Scientist: A tyrosine sits amid the helices of this site, ringed by methionines and phenylalanines. The target is a cyclic nucleotide-binding protein from Cytophagales: MFNIFKKTYNHEERTLFDFMRRGILFSKLTDDELSKFTPHLHLRHYTKGEVIFFRDDPSQALYLISRGIVTLNIDIEDKFEDLVHLKATDTFGDNAILEGTNRPYNAVCFSDHADVYVIPQAVIHNIFEENNKIKAKMMTSMAEIYDRFTGHLFRAYKESFGFFDLGRAFMPF

The starting design is a 65-residue minibinder: NELLEEFEKKFNEFLDLLKNYDADDKEFKKLFKRHERQAAIAANNPELLKRMIDFLEKMIKVLEQ

In silico complex, binder last:
Amino acid sequence: MFNIFKKTYNHEERTLFDFMRRGILFSKLTDDELSKFTPHLHLRHYTKGEVIFFRDDPSQALYLISRGIVTLNIDIEDKFEDLVHLKATDTFGDNAILEGTNRPYNAVCFSDHADVYVIPQAVIHNIFEENNKIKAKMMTSMAEIYDRFTGHLFRAYKESFGFFDLGRAFMPF
Amino acid sequence: NELLEEFEKKFNEFLDLLKNYDADDKEFKKLFKRHERQAAIAANNPELLKRMIDFLEKMIKVLEQ
């Protein structure tokens, strides 16, 4: 007996699905669920020093790095403080999944070239409206990302023997 | 601590919403148990705890849509 309802994907599609699942945010999704996103991945090309978005801009898109290095930083008293260097499979601008958010950091191309998939907020929300399982899986992943970051902050606090001011610690959400 | 109680209430609300969508909450429960301990440490930092609560509220809003 053959299964006439089984969807099939070509090599390029499966390679992209496997790539997307390597990051936390998309890691829980099946091929069928990822196929809802892949038609809407808009590839953007950046060069060194190019600003992808500024802190406090409205959060209207999620970004997934395909190639290169992106630095997230924050401007404090006329100095830029680097938070993290992100690479292929990493996402940023994740708070665009939530409504009414602003960019909590600057995102800047650090490598000579970066290729970044851009997923508009409206696309994410339409997919969530049509598929509650995708919504639940990705919100679980969001909580995992947040917990890992919070755990890192508390570990730094312990290692500093209380020098680190948790009330002023930067939260990326 | 009233902020800590508010966080725990929002956390349980979020978890209940995830269960409604038949999400695999085994791994998720481990994360939130650790997160509860971290929130207790954050109780000495009301601004941090408020931001953690705000994040949960926004995630709840997404799940309720």

How do they meet?

Colleague: That tyrosine is the target's Tyr146, which touches the binder's His35, Met52 and Phe55. The binder's third helix lies along a largely hydrophobic surface, while its second faces the target's acidic Glu144 and Asp147. Every structure and binding outcome here is a model's prediction, with no experiment behind it.

Scientist: What does Ala23Val/Lys50Arg/Lys58Phe do to the binder?

Colleague: By the model, it becomes far more likely to bind, and all three swaps carry forward. In the third helix, Lys58 lies against the target's Leu98 and Thr101, whereas Phe58 meets Asn95, Leu98 and Met142. A ring plausibly suits that greasy patch better than a charged chain. However, the binder's Val23 also grazes the target's Ala136 and Thr140, and Arg50 has no lasting contact, so no single swap can take the credit.

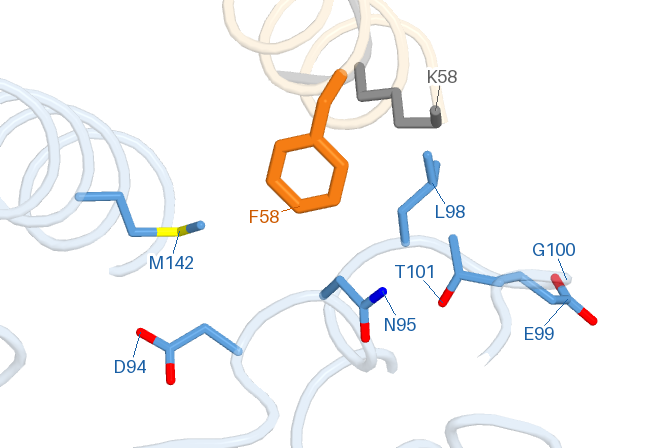
Lys58Phe near the target's Asn95, Leu98 and Met142, with the old side chain gray, the new one orange and target residues blue. In every panel, a dashed line is a polar contact in that particular model; the text follows the consensus of the predictions, so the two can differ.

Scientist: And Glu47Asn/Leu48Ile, early in the third helix?

Colleague: That variant is predicted to be much less likely to bind than the best design so far, and is dropped. Position 47 moves from the target's Gly167 to Leu166, while Ile48 keeps leucine's contact with Leu166 and adds the target's Phe154 and Tyr157. These contacts don't explain the loss, though isoleucine, branched close to the backbone, may fit the helix less well.

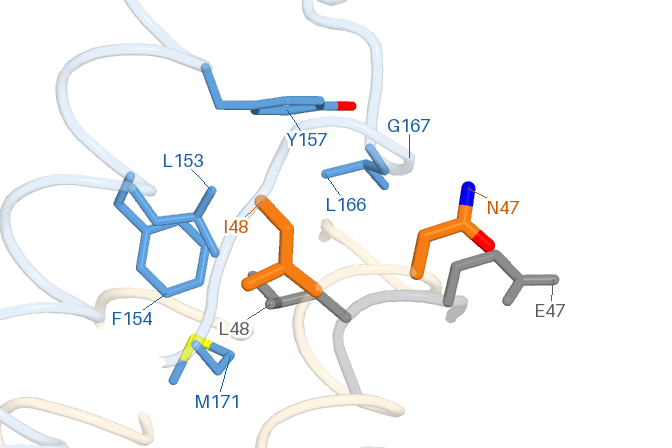
Glu47Asn/Leu48Ile beside the target's Phe154, Tyr157, Leu166 and Gly167.

Scientist: What about Glu47Asn/Phe55Gln?

Colleague: The model finds it more likely to bind, so both swaps stay. Phe55 rests on the target's Ala143, Tyr146 and Phe173; Gln55 keeps Tyr146 and hydrogen-bonds to Thr150. Asn47 only brushes the target's Phe164 and Leu166, and the binder's Asp22 gains a salt bridge to the target's Lys133. Glutamine may suit a spot with a hydroxyl nearby, but its effect isn't isolated.

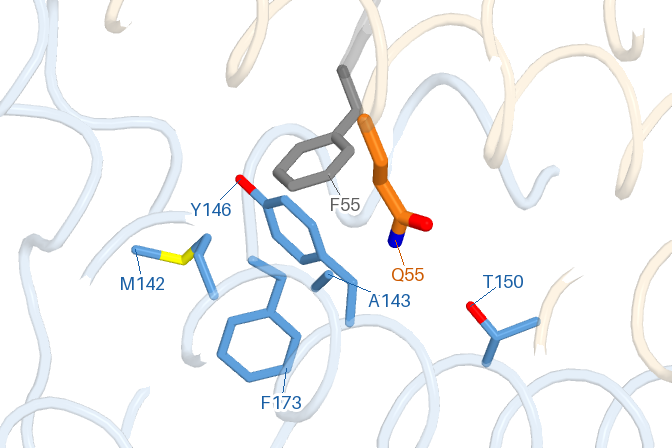
Phe55Gln beside the target's Tyr146, Thr150 and Phe173.

Scientist: How does Ala42Tyr fare, in the second helix?

Colleague: This variant is more likely to bind, by the model, and becomes the best design so far. Alanine makes no steady contact, whereas tyrosine reaches the target's Thr150 and Phe154. Covering that surface with a ring apparently outweighs the hydrogen bonds that the binder's Gln65 loses to the target's Ile97 and Glu99 backbone.

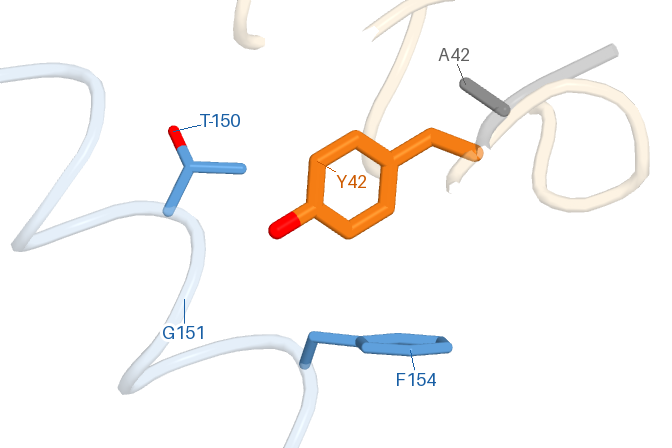
Ala42Tyr with the target's Thr150, Gly151 and Phe154.

Scientist: Then Leu18Ile/Asn45His?

Colleague: Binding is predicted to be far less likely, so neither is kept. In the first helix, Ile18 touches the target's Ala136 and Thr140, just as leucine does. In the loop, His45 settles on the target's Phe154, which asparagine only skims along with Tyr157. Nothing there accounts for so large a drop.

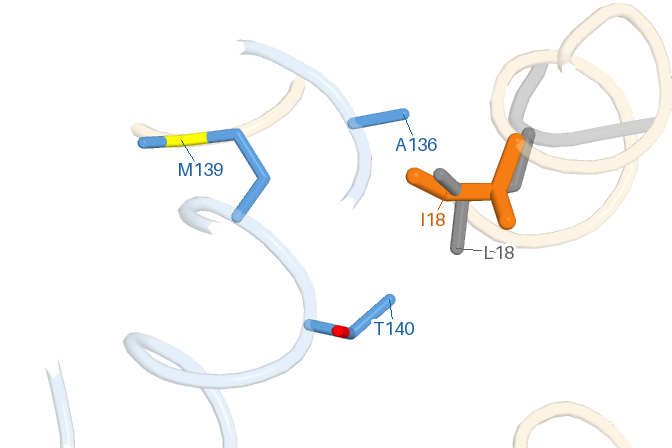
Leu18Ile near the target's Ala136, Met139 and Thr140.

Scientist: What happens with Leu18Trp/Tyr21Ser?

Colleague: The model rates it much less likely to bind and cannot place it reliably. In the best design so far, Leu18 sits on the target's Ala136 and Thr140, and Tyr21 covers Asn132, Lys135 and Ala136. Tryptophan may crowd the target's helix, while serine probably leaves the neighbouring patch bare; either could be responsible.

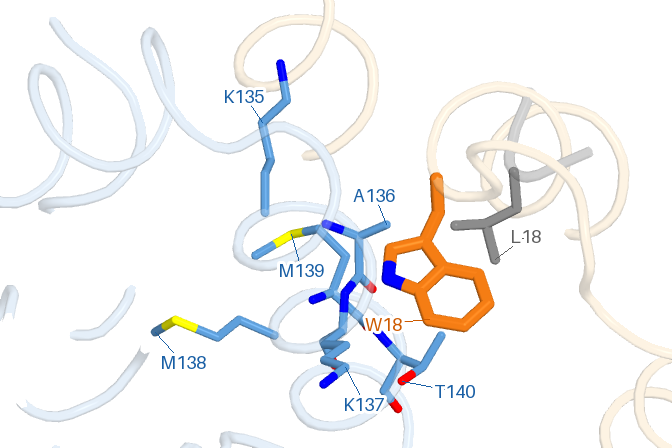
Leu18Trp overlaid on the earlier design's pose, by the target's Ala136 and Thr140.

Scientist: Take Arg34Lys/Arg51Leu/Met59Leu.

Colleague: It comes out far less likely to bind in the prediction. Arg34 lies against the target's Glu144 and forms a salt bridge with Asp147, but lysine hardly reaches either. The binder's Arg37 loses its bridge to Asp147 too. Leu59 lacks methionine's contact with the target's Met139, and position 51 shifts from the target's Phe149 to Gly167. Lost charge pairing and lost packing could both contribute.

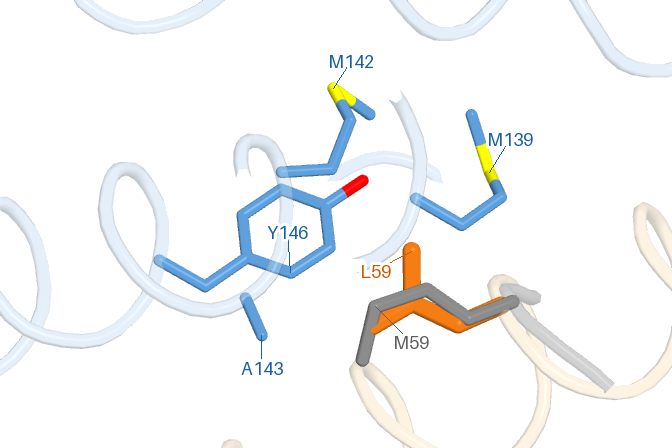
Met59Leu among the target's Met139, Met142, Ala143 and Tyr146.

Scientist: And Arg51Leu alone?

Colleague: By the model, that is also much less likely to bind. Arg51, in the third helix, rests on the target's Phe149, and with leucine no dependable pose emerges. The swap is costly by itself in this sequence, perhaps because it removes a positive charge near the binder's Asp54, though the contacts don't establish that.

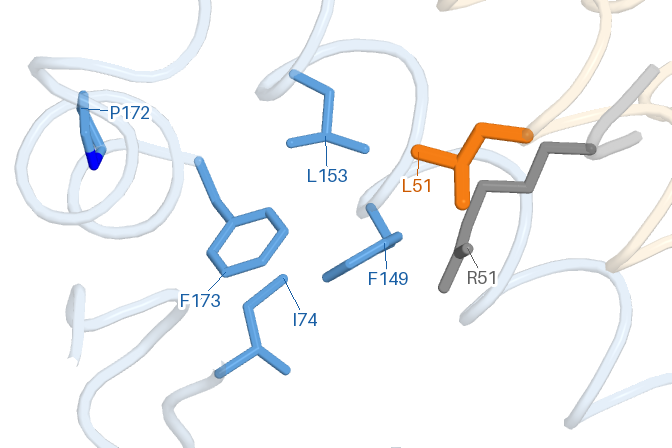
Arg51Leu near the target's Phe149, Leu153 and Phe173.

Scientist: Where does Asn45Asp/Phe58Leu land?

Colleague: It is less likely to bind, according to the model, and is set aside. Asp45, like asparagine, only grazes the target's Phe154. Leu58 keeps the target's Leu98 but exchanges Asn95 and Tyr146 for Thr101 and Phe173, and the binder's Met59 slips off the target's Ala143 and Tyr146. The ring may fill this space better, although the new charge at 45 could matter too.

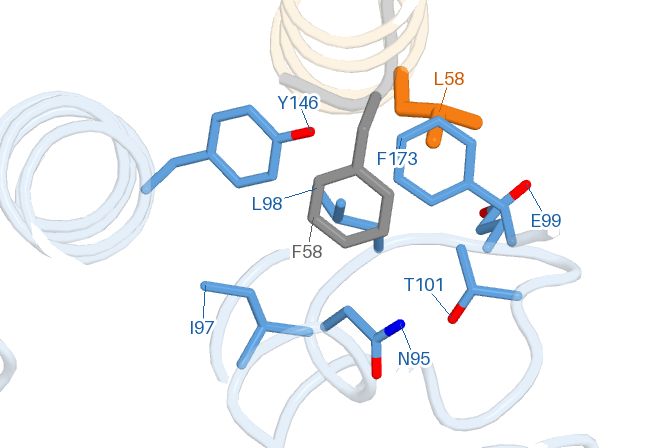
Phe58Leu near the target's Asn95, Leu98, Tyr146 and Phe173.

Scientist: What of Leu31Met/Tyr42Arg, both in the second helix?

Colleague: Predicted binding becomes far less likely, with no trustworthy pose. Leu31 has only glancing contact with the target's Thr140 and Ala143, whereas Tyr42 lies on Thr150 and Phe154. Putting a charge in place of that ring is a plausible cause, but the methionine can't be cleared.

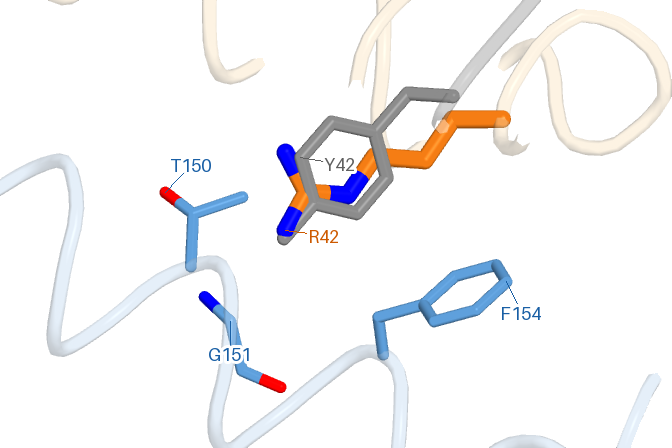
Tyr42Arg with the target's Thr150, Gly151 and Phe154.

Scientist: Suppose the only swap is Leu18Ile.

Colleague: The variant is much less likely to bind, by the model, and its placement is uncertain. Leucine and isoleucine are equally large and similarly hydrophobic, so the fit against the target's Ala136 and Thr140, or within the binder's own helices, seems to depend on shape. This swap could suffice to explain the drop with Leu18Ile/Asn45His.

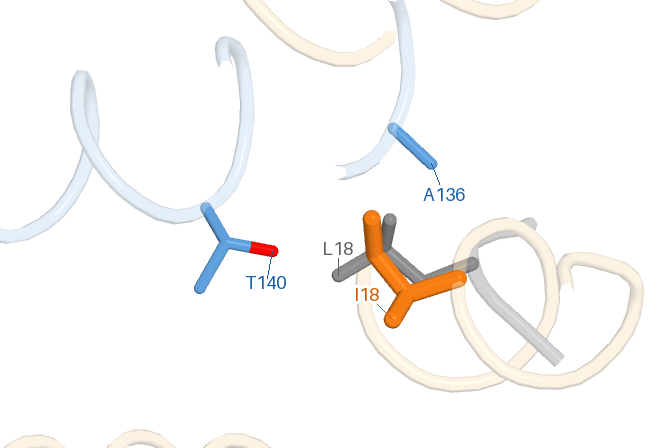
Leu18Ile against the target's Ala136 and Thr140.

Scientist: How about Leu18Ala/Leu31Ala/Phe58Ala?

Colleague: The model makes binding far less likely and finds no convincing arrangement. Each helix loses a hydrophobic side chain: Leu18 and Leu31 from around the target's Thr140, and Phe58 from Asn95, Leu98 and Tyr146. Alanine presumably leaves gaps, though the losses can't be apportioned.

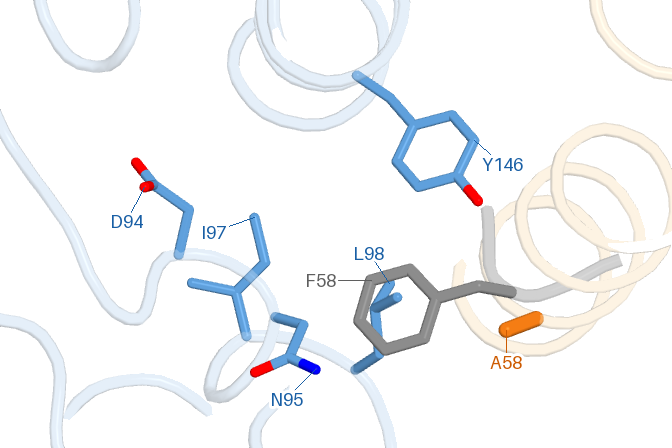
Phe58Ala near the target's Asn95, Leu98 and Tyr146.

Scientist: And Met59Leu/Gln65Ser, toward the binder's C-terminus?

Colleague: That variant is far less likely to bind in the model, again without a reliable pose. Met59 nestles among the target's Met139, Met142, Ala143 and Tyr146, while Gln65 just brushes the region around Leu98. Methionine's flexible, unbranched chain may fit where leucine's fork doesn't. That agrees with the earlier Leu59 variant, but neither isolates the swap.

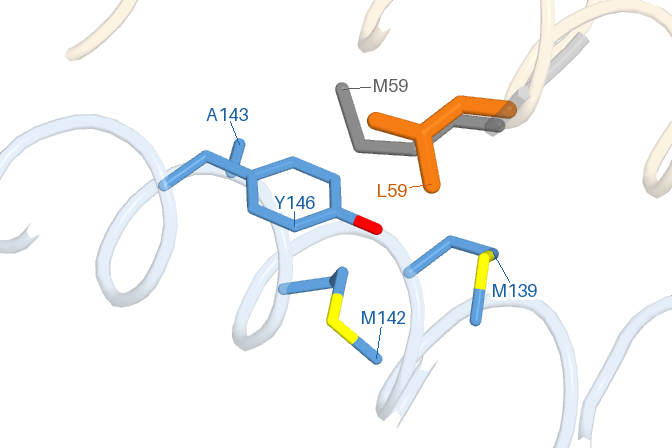
Met59Leu overlaid on the earlier design's pose, among the target's Met139, Met142, Ala143 and Tyr146.

Scientist: What does Arg37Lys/Arg51Leu give?

Colleague: A design the model considers much less likely to bind. Lys37 loses arginine's salt bridge to the target's Asp147, and position 51 leaves the target's Phe149 for Ile74, Pro104 and Leu153, suggesting a shifted pose. The binder's Leu63 also loses its backbone hydrogen bond to the target's Lys135. Since Arg51Leu alone is already costly, lysine's share is unclear.

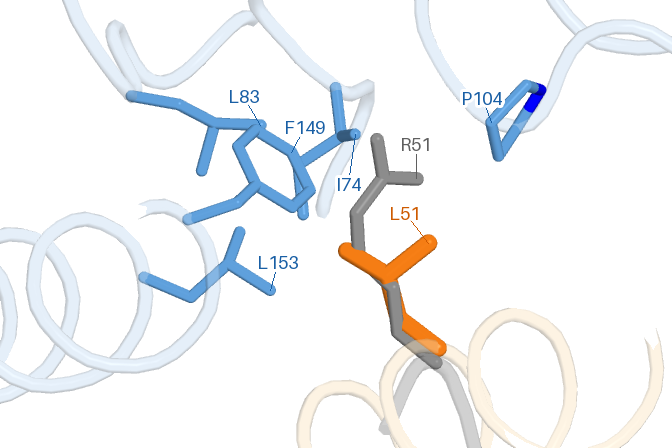
Arg51Leu with the old binder overlaid on the new pose, near the target's Ile74, Pro104, Phe149 and Leu153.

Scientist: What about Leu48Asn?

Colleague: Its predicted chance of binding falls sharply, and no firm pose is found. Leu48 presses on the target's Phe154. Asparagine is similar in size but polar, and that ring offers its amide no good hydrogen-bond partner, which probably explains the loss.

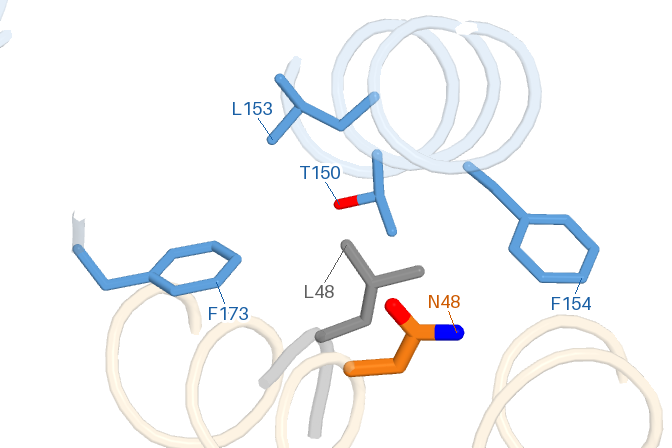
Leu48Asn overlaid on the earlier design's pose, near the target's Thr150, Leu153 and Phe154.

Scientist: And Arg51Leu/Asp54Ser?

Colleague: By the model, this one is more likely to bind, and both swaps are kept. Position 51 moves from the target's Phe149 to Met171, and Ser54 joins it there, where aspartate has no steady contact. The binder's Glu57 and Lys61 gain the target's Phe173, and Phe58 gains Pro172. Because Arg51Leu alone does badly, Asp54Ser makes the difference in this pairing. Removing the negative charge may let the target's hydrophobic tail settle against the helix, but serine's effect without Leu51 is unknown.

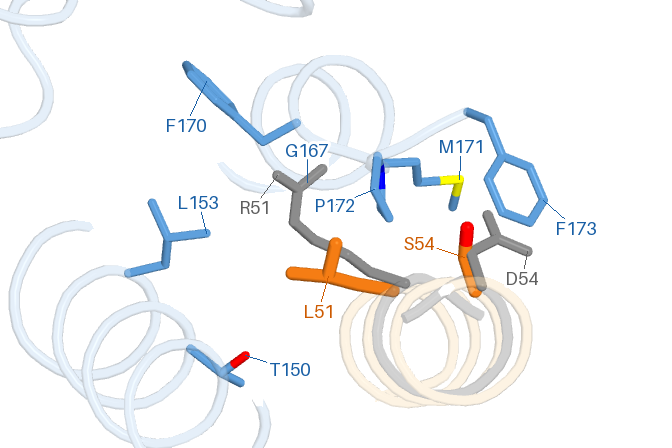
Arg51Leu/Asp54Ser beside the target's Met171, Pro172 and Phe173.

Scientist: How does Arg34Asn/Tyr42Thr/Leu63Ile compare?

Colleague: It is predicted to be far less likely to bind than the best design so far, and has no dependable pose. Asn34 cannot reproduce arginine's salt bridge to the target's Asp147, Thr42 lacks the ring that covers Thr150 and Phe154, and Ile63 changes the shape resting on the target's Met139. Any of these could contribute.

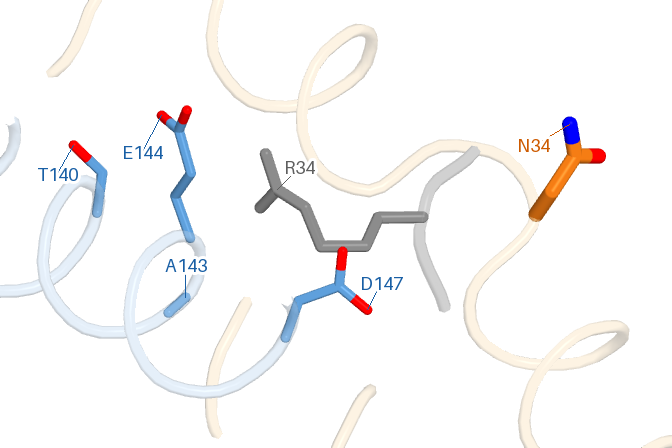
Arg34Asn overlaid on the earlier design's pose, near the target's Glu144 and Asp147.

Scientist: Which design is best overall?

Colleague: The one carrying Ala23Val/Ala42Tyr/Glu47Asn/Lys50Arg/Arg51Leu/Asp54Ser/Phe55Gln/Lys58Phe. The model finds it far more likely to bind than the start and is confident of its interface. Its sequence is: NELLEEFEKKFNEFLDLLKNYDVDDKEFKKLFKRHERQAAIYANNPNLLRLMISQLEFMIKVLEQ

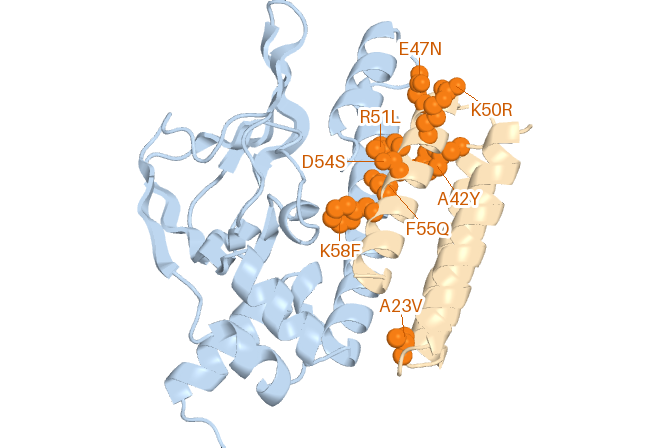
The final complex, with the target pale blue, the binder pale orange and side chains that differ from the start as orange spheres.

Scientist: So what does this target want from a binder?

Colleague: The predictions favor hydrophobic side chains of particular shapes. Single swaps support the binder's Leu18 against the target's Ala136 and Thr140, and Tyr42 and Leu48 against Thr150 and Phe154. Combined swaps suggest an aromatic ring at binder position 58 and methionine at 59 around the target's Tyr146, with glutamine accepted at 55. Leucine at 51 is favored with a small, neutral serine at 54, facing the target's Met171.

The best design also keeps its Tyr21, Val62 and Leu63 near the target's Lys135, and its Arg34 and Arg37 paired with the target's Asp147, though none is tested alone. The predictions argue against isoleucine at binder position 18, asparagine at 48 and Leu51 alongside Asp54 and, less certainly, against shortening those arginines or giving up the rings at 42 and 58.